The starting design is a nanobody set against an ExoP galactose-binding-like domain-containing protein from Alteromonadaceae. Its CDR3 loop lies along a target strand and the loop that follows, while CDR1, CDR2 and part of the framework meet neighbouring loops.

Target: MLYLSAIMRQSKNIVNFLLITSSLAVASISYANNPLTDYIVEGNPVSPWKLGLGNAFSWSEKVENQQGKTKKGNLSVTPTKRNKQGDAINVKWRGKYADSAWFSILTLNGHKVDISSVEDQAALNLEVRVHRYPNSIAKIGMRCNWKNECKSELPLNALIKNLPKDEWSNLTIPLNCFNQDGQFDFKNLTDIFMISTQGKMEFDIAATYLVGLPQGNTGCKKQ

Starting nanobody: DVQLVESGGGLVQPGGSLRLSCAASGDIRRILAMGWYRQAPGKQRELVATIYGSGSTDYADSVKGRFTISRDNAKNTVYLQMNSLRPEDTAVYYCNAVVFRLGGPFPDYWGQGTLVTVSS

Backbone model:
């Protein structure tokens, strides 16, 4: 099912070559990525999206200049390198405390978008390099309307178990997987992701954005 | 591909009004949202307003209550009505469209920009 997505990414590399050869008619423009569909580019949130960190001991800690940590250091973000220093972030859960009060959460929020028109046609994609698989319960979720009553979480352990360690890969989650009970409001998406564990987990993130599902792929909708 | 053509920029005194237009052509049936961005000299381009396929809208805090984005589907044109203009609204304004693509990232398309100057 990711074959067409892989072709599109290979075609994107080929398209980059073709764009170099055939796109000279378009003025070179430095422009902001669109926060409707691009959320992290080269390890930096696309304005007005912001990264945040939290747990029971440290609420609403900011990530600035790719640096941040919870008060006692259980969750940290630091700059790292994919191709050049600072074009990705390292996110590390140290797993220092085992009770539920120490679910440390990486968030991407601060804005609101309506992506309801592509709920059944698109996926959230994270370009990641996994260094340590989670050794405890780990979750990835979305939230709508700034309200915990409007959140949906998926087991992250199940989603990343086949990703290679220490190699860049794509974590691709169809949007409708976050709305299997019909209660999630994609007209008012406020948190692109909430990633948490109470254990150890470590990965790098270079980019986060929407991709279209291949034709015929219905995501988490029953067929 | 989608082509976007902006118009309506100009010089206006503080407190004045302007209406920007952005006409879309090409493969427009896959447009998910259109919006306006602006870039002042020496600053990064920033989002001003978005209108979604659903008809809902969003605005930057700095323009809420003064600017209104709207769409005429028959003309495939998006408008930005700018009222109570201030000198800090001076910028080149760019129209943007986000387009759905099967099996890949969604491409953005941009207009060439239209200059708005708010000055005594």
């Amino acid at each position: 099912m990711l074959y067409l997505s892989a072709i599109m990414r290979q075609s994107k590399n080929i398209v980059n070559f073709l764009l170099i050869t055939s796109s000279l008619a378009v003025a070179s423009i430095s422009y902001a990525n669109n926060p409707l569909t691009d959320y992290i580019v080269e390890g930096n949130p696309v304005s007005p999206w912001k990264l945040g960190l939290g747990n029971a001991f440290s609420w609403s800690e900011k990530v600035e200049n790719q640096q941040g940590k919870t008060k006692k250091g259980n969750l940290s973000v630091t700059p790292t390198k994919r191709n050049k220093q600072g074009d990705a972030i390292n996110v590390k859960w140290r797993g220092k405390y085992a009770d539920s009060a120490w679910f440390s959460i990486l968030t991407l929020n601060g804005h609101k978008v309506d992506i309801s028109s592509v709920e059944d046609q698109a996926a959230l994609n994270l370009e990641v390099r996994v260094h340590r698989y989670p050794n405890s319960i780990a979750k990835i979720g979305m939230r709508c309307n700034w309200k915990n009553e409007c959140k949906s979480e998926l087991p992250l352990n199940a989603l990343i178990k086949n990703l290679p360690k220490d190699e860049w890969s794509n974590l691709t989650i169809p949007l409708n997987c976050f709305n299997q009970d019909g209660q999630f409001d994609f007209k008012n998406l406020t948190d692109i992701f909430m990633i948490s564990t109470q254990g150890k987990m470590e990965f790098d993130i270079a980019a986060t954005y929407l991709v279209g599902l291949p034709q015929g792929n219905t995501g988490c909708k029953k067929q | 591909d989608v082509q976007l053509v902006e118009s309506g920029g100009g010089l206006v005194q503080p407190g004045g009004s302007l209406r920007l237009s952005c006409a879309a052509s090409g493969d427009i049936r896959r447009i998910l949202a259109m919006g306006w961005y602006r870039q002042a000299p020496g600053k990064q381009r920033e989002l001003v307003a978005t209108i979604y396929g659903s008809g809902s809208t969003d605005y930057a805090d700095s323009v809420k209550g003064r600017f209104t984005i709207s769409r005429d589907n028959a003309k495939n044109t998006v408008y930005l009505q700018m009222n109570s203009l201030r000198p800090e609204d001076t910028a080149v304004y760019y129209c943007n469209a986000v387009v759905f693509r099967l099996g890949g990232p969604f491409p953005d398309y941009w207009g060439q920009g239209t200059l708005v100057t708010v000055s005594s």

All structures here, and all verdicts on whether a change strengthens, weakens or maintains binding, come from computation rather than measurement. Residues are numbered sequentially along each chain, not by an antibody scheme.

## Trial 1: G103Y

The binder's Gly103, in CDR3, makes backbone-to-backbone hydrogen bonds with the target's Gly212 and Leu213. With tyrosine in its place, the design ranks worse, and the start remains the current lead. The variant cannot be placed reliably, so its contacts are unknown. A bulky ring may be hard to accommodate where two backbones run so close.

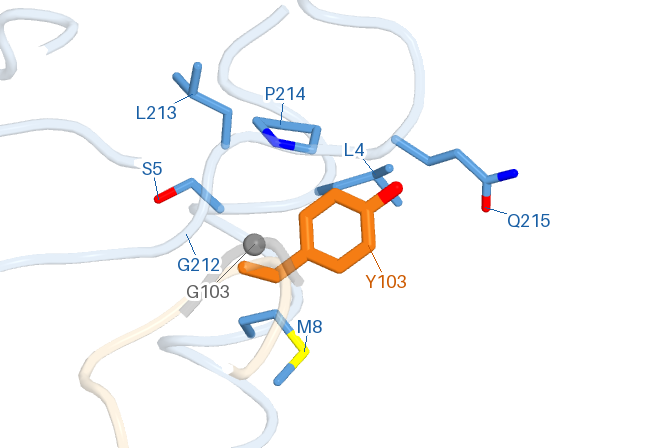
G103Y laid onto the earlier pose near target Gly212, Leu213 and Pro214, with the old residue gray, the new one orange and the target's residues blue. Each close-up shows one of several predicted models, with close polar atoms joined by dashes; only those that persist from model to model count as bonds in the text.

## Trial 2: F106W

This change enlarges CDR3's Phe106, which nestles among the target's Thr37, Val118, Ala122, Leu210, Val211 and Gly212. Tryptophan comes out far behind in the prediction and is dropped. No dependable pose emerges, but this largely nonpolar site plausibly lacks room for a double ring.

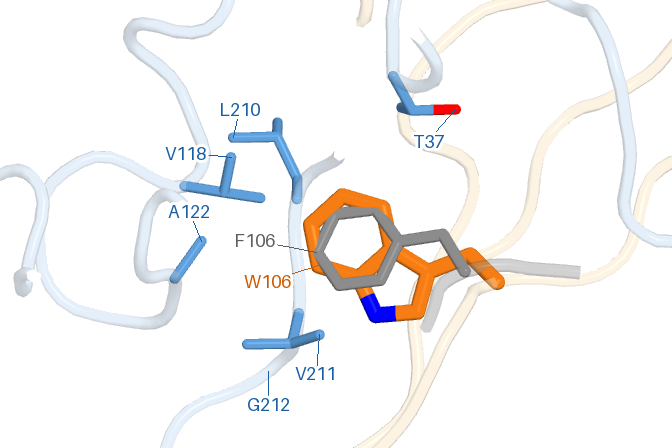
F106W among target Thr37, Val118, Ala122, Leu210 and Val211.

## Trial 3: S56D

Ser56 in CDR2, which hydrogen-bonds to the target's Asp114, becomes aspartate. The ranking is about level, so serine stays. In a shifted pose, Asp56 forms a salt bridge with target Lys187 but also sits near the negative charge of Asp114. Attraction and repulsion may roughly cancel.

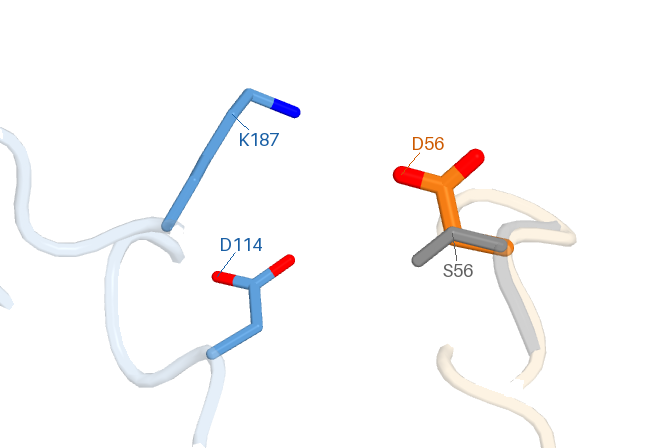
S56D with target Asp114 and Lys187, the old binder laid onto the new pose.

## Trial 4: L102T

Threonine replaces CDR3's Leu102, which rests against the target's Gln215. The variant ranks better and becomes the current lead. Thr102 only grazes target Gly212, Leu213 and Gln215, while the binder's Asp108 gains a salt bridge to target Lys12. Threonine's own contacts do not explain the gain, though a smaller, more polar residue may suit a position with so little to bury.

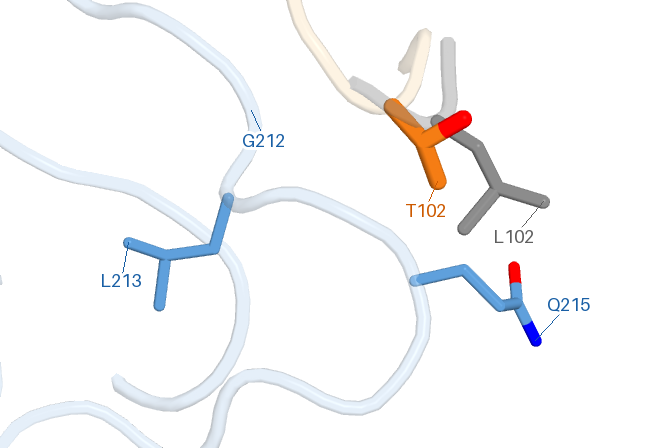
L102T near target Gly212, Leu213 and Gln215, the old binder laid onto the new pose.

## Trial 5: L32E

In CDR1, Leu32 leans on the target's Val118. Changing it to glutamate puts the design ahead in the prediction, and the current lead now carries Glu32 and Thr102.

Glu32 keeps the Val118 contact and adds a hydrogen bond to target Ser117. Nearby, binder Arg30 gains a hydrogen bond to target Gln121, although framework Tyr37 loses its contacts with target Asn34 and Pro35. Glutamate may help because its carbon stem can still pack while its tip reaches a polar partner.

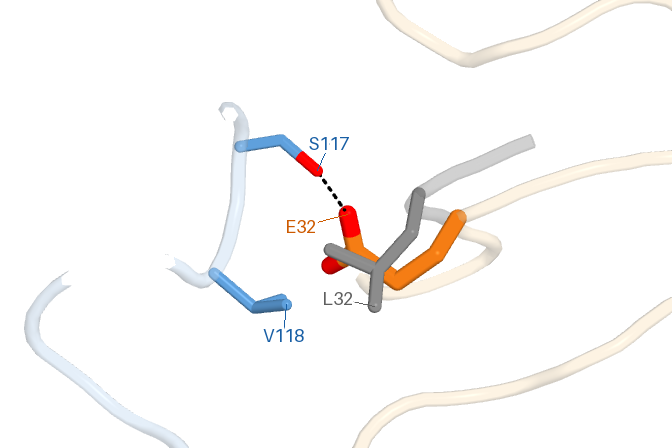
L32E beside target Ser117 and Val118.

## Trial 6: F106V

The binder's Phe106, now touching target Thr37, Val118, Ala122, Leu210 and Val211, is trimmed to valine. This ranks far worse, and phenylalanine is kept. There is no trustworthy pose to inspect, but valine is probably too short to span these residues. Together with tryptophan's result, this suggests that the site selects for size and shape as well as nonpolar character.

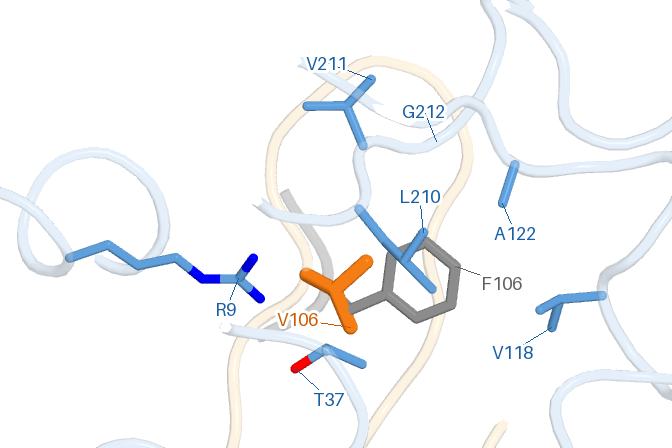
F106V among target Thr37, Val118, Ala122, Leu210 and Val211.

## Trial 7: G103M

Methionine takes the place of binder Gly103, the backbone partner of target Gly212 and Leu213. It comes out behind the current lead in the prediction. Met103 touches target Pro214 and keeps the bond to Gly212, but the one to Leu213 disappears. The added packing apparently does not repay the cost of fitting a long side chain here.

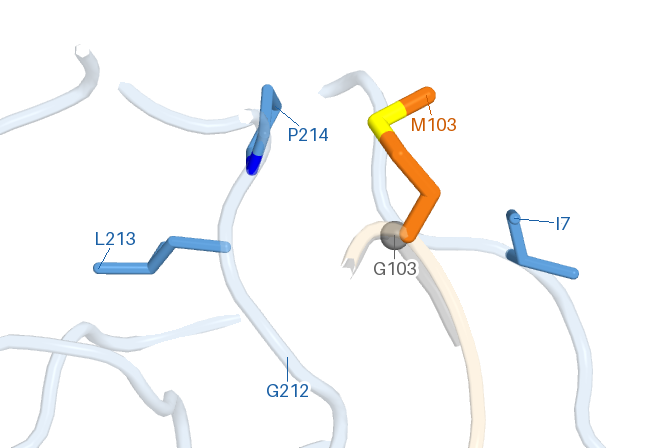
G103M near target Gly212, Leu213 and Pro214.

## Trial 8: F100K

CDR3's Phe100 lies against the target's Gln121 and Gly212. Swapped for lysine, it gives a design that ranks worse and is set aside. Lys100 merely brushes target Val118 and Gln121. Elsewhere in the binder, Phe106 loses contact with target Leu210 and Val211, and Arg30 loses its hydrogen bond. The ring at position 100 may therefore brace its neighbours in a way that a flexible, charged chain cannot.

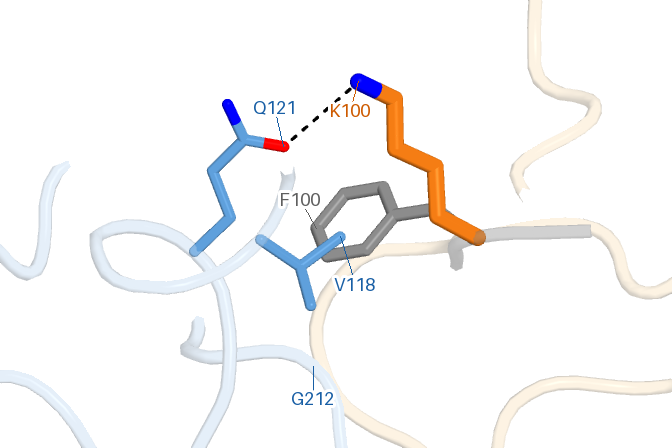
F100K with target Val118, Gln121 and Gly212.

## Trial 9: E32F

The binder's Glu32, bonded to target Ser117 and touching Val118, becomes phenylalanine. The prediction puts this variant far ahead, making Phe32 with Thr102 the current lead.

The ring gives up the hydrogen bond and settles against target Thr37, Ile115 and Val118. In CDR2, Thr50 now meets target Leu36 and Tyr52 meets target Val113, while framework Tyr37 recovers its bond to Asn34. Some contacts go, including the salt bridge from binder Asp58 to target Lys112. Covering this mostly nonpolar patch with a broad ring seems worth more than the polar contacts surrendered.

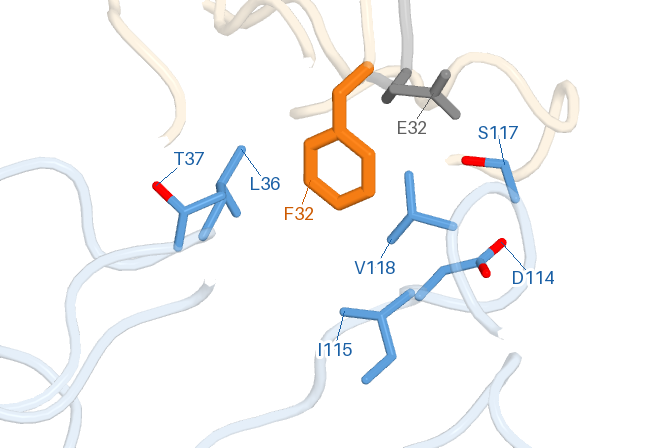
E32F with target Thr37, Ile115, Ser117 and Val118.

## Trial 10: F32G

Glycine removes the side chain with which binder Phe32 touches target Thr37, Ile115 and Val118. The design ranks far worse, so the current lead stands. Gly32 makes no lasting contact, the pose shifts, and CDR2's contacts from Thr50 to Leu36 and from Tyr52 to Val113 vanish. The Asp58 salt bridge returns without rescuing the design. The ring likely helps seat this whole side of the nanobody.

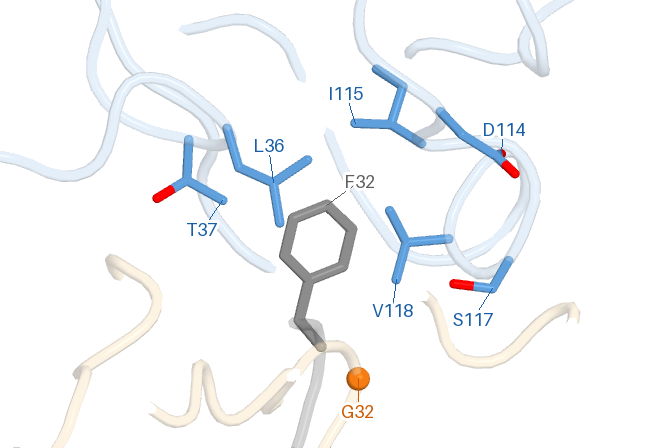
F32G near target Thr37, Ile115 and Val118.

## Trial 11: G103V

Binder Gly103, still paired with the backbone of target Gly212 and Leu213, is changed to valine. The variant falls behind in the prediction and is not kept. Like methionine, valine reaches target Pro214 and retains only the Gly212 bond. Binder Pro105 also loses touch with target Val211. A branched side chain may push the loop out of close alignment.

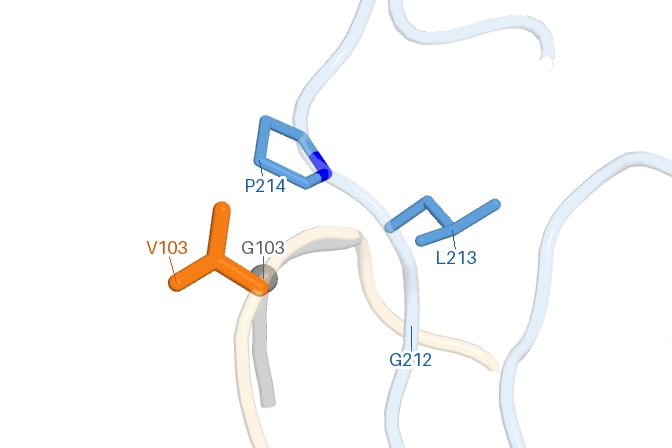
G103V beside target Gly212, Leu213 and Pro214.

## Trial 12: G103S

Serine is tried at the same glycine, with its backbone bonds to target Gly212 and Leu213. The two designs rank about equally, and the current lead keeps glycine. Ser103 preserves both bonds, suggesting that a small side chain is tolerated as long as the pairing survives.

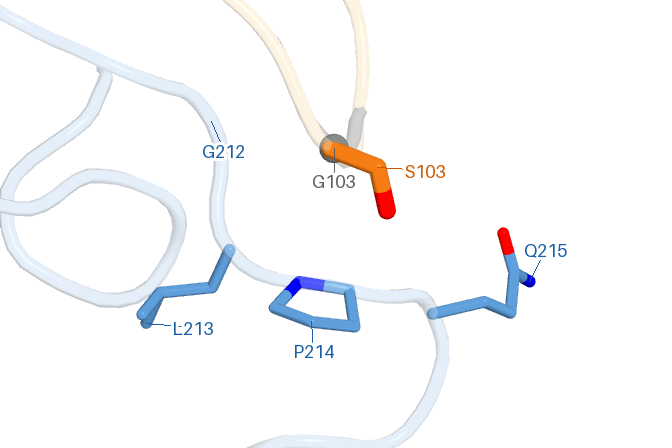
G103S beside target Gly212, Leu213, Pro214 and Gln215.

## Trial 13: R101K

Arg101 in CDR3, which only skims the target's Gly212, becomes lysine. The prediction shows essentially a tie, and arginine stays. Lysine makes the same faint contact, although binder Arg30 loses its bond to target Gln121. Exchanging one positive side chain for another probably matters little at so peripheral a position.

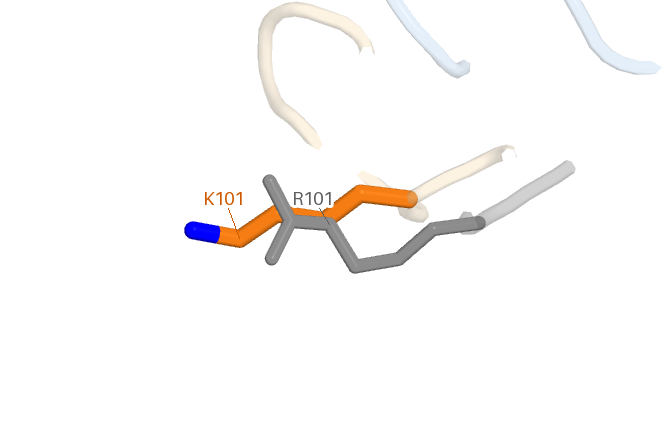
R101K, with no target residue near enough to be drawn.

## Trial 14: F32M

Methionine replaces binder Phe32 on the patch formed by target Thr37, Ile115 and Val118. It ranks far worse than the current lead. Met32 touches all three and Leu36 besides, so its list of partners does not explain the drop. Elsewhere, binder Arg30 and Asp108 lose hydrogen bonds, and Thr50 parts from target Leu36. A flexible chain may reach the same surface without supplying the firm, flat support of a ring.

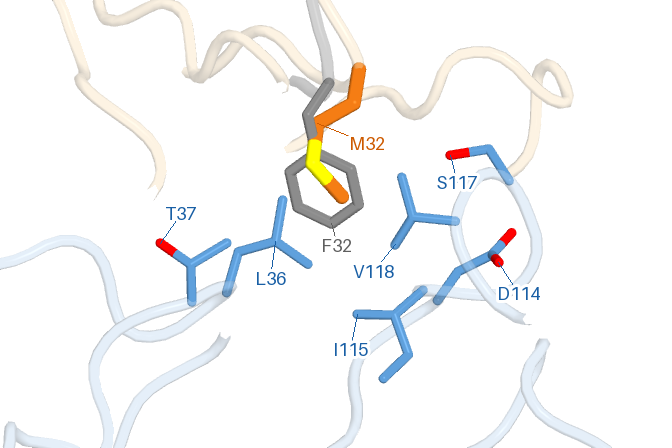
F32M with target Leu36, Thr37, Ile115 and Val118.

## The final design

The best design overall carries L32F and L102T, and comes out far ahead of the start in the prediction.

Final nanobody: DVQLVESGGGLVQPGGSLRLSCAASGDIRRIFAMGWYRQAPGKQRELVATIYGSGSTDYADSVKGRFTISRDNAKNTVYLQMNSLRPEDTAVYYCNAVVFRTGGPFPDYWGQGTLVTVSS

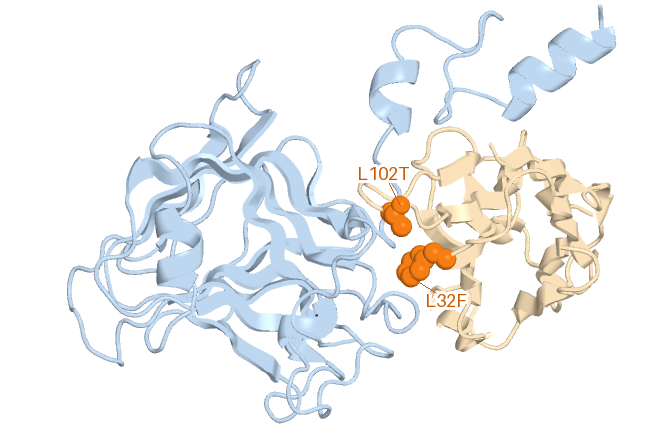
The whole final complex, target pale blue and binder pale orange, with the side chains changed by L32F and L102T as orange spheres.

## What this target wants

The predictions favor phenylalanine at three binder positions around the target's Val118. Phe32 also covers Thr37 and Ile115, Phe106 extends to Ala122, Leu210 and Val211, and Phe100 reaches Gln121 and Gly212. Being nonpolar is not enough: methionine at 32, and valine or tryptophan at 106, all rank far worse. Glycine at 32 and lysine at 100 are also disfavored.

At binder position 103, the predictions favor glycine or serine, which preserve backbone pairing with target Gly212 and Leu213, over bulkier residues. Threonine is preferred to leucine at 102, while 101 accepts arginine or lysine.

Hydrogen bonds complete the modelled interface, from binder Ser54 and Ser56 to target Asp114, and from binder Tyr37, Asn96 and Asp108 to target Asn34. Of these positions only 56 was varied, and adding a negative charge there brings no predicted benefit.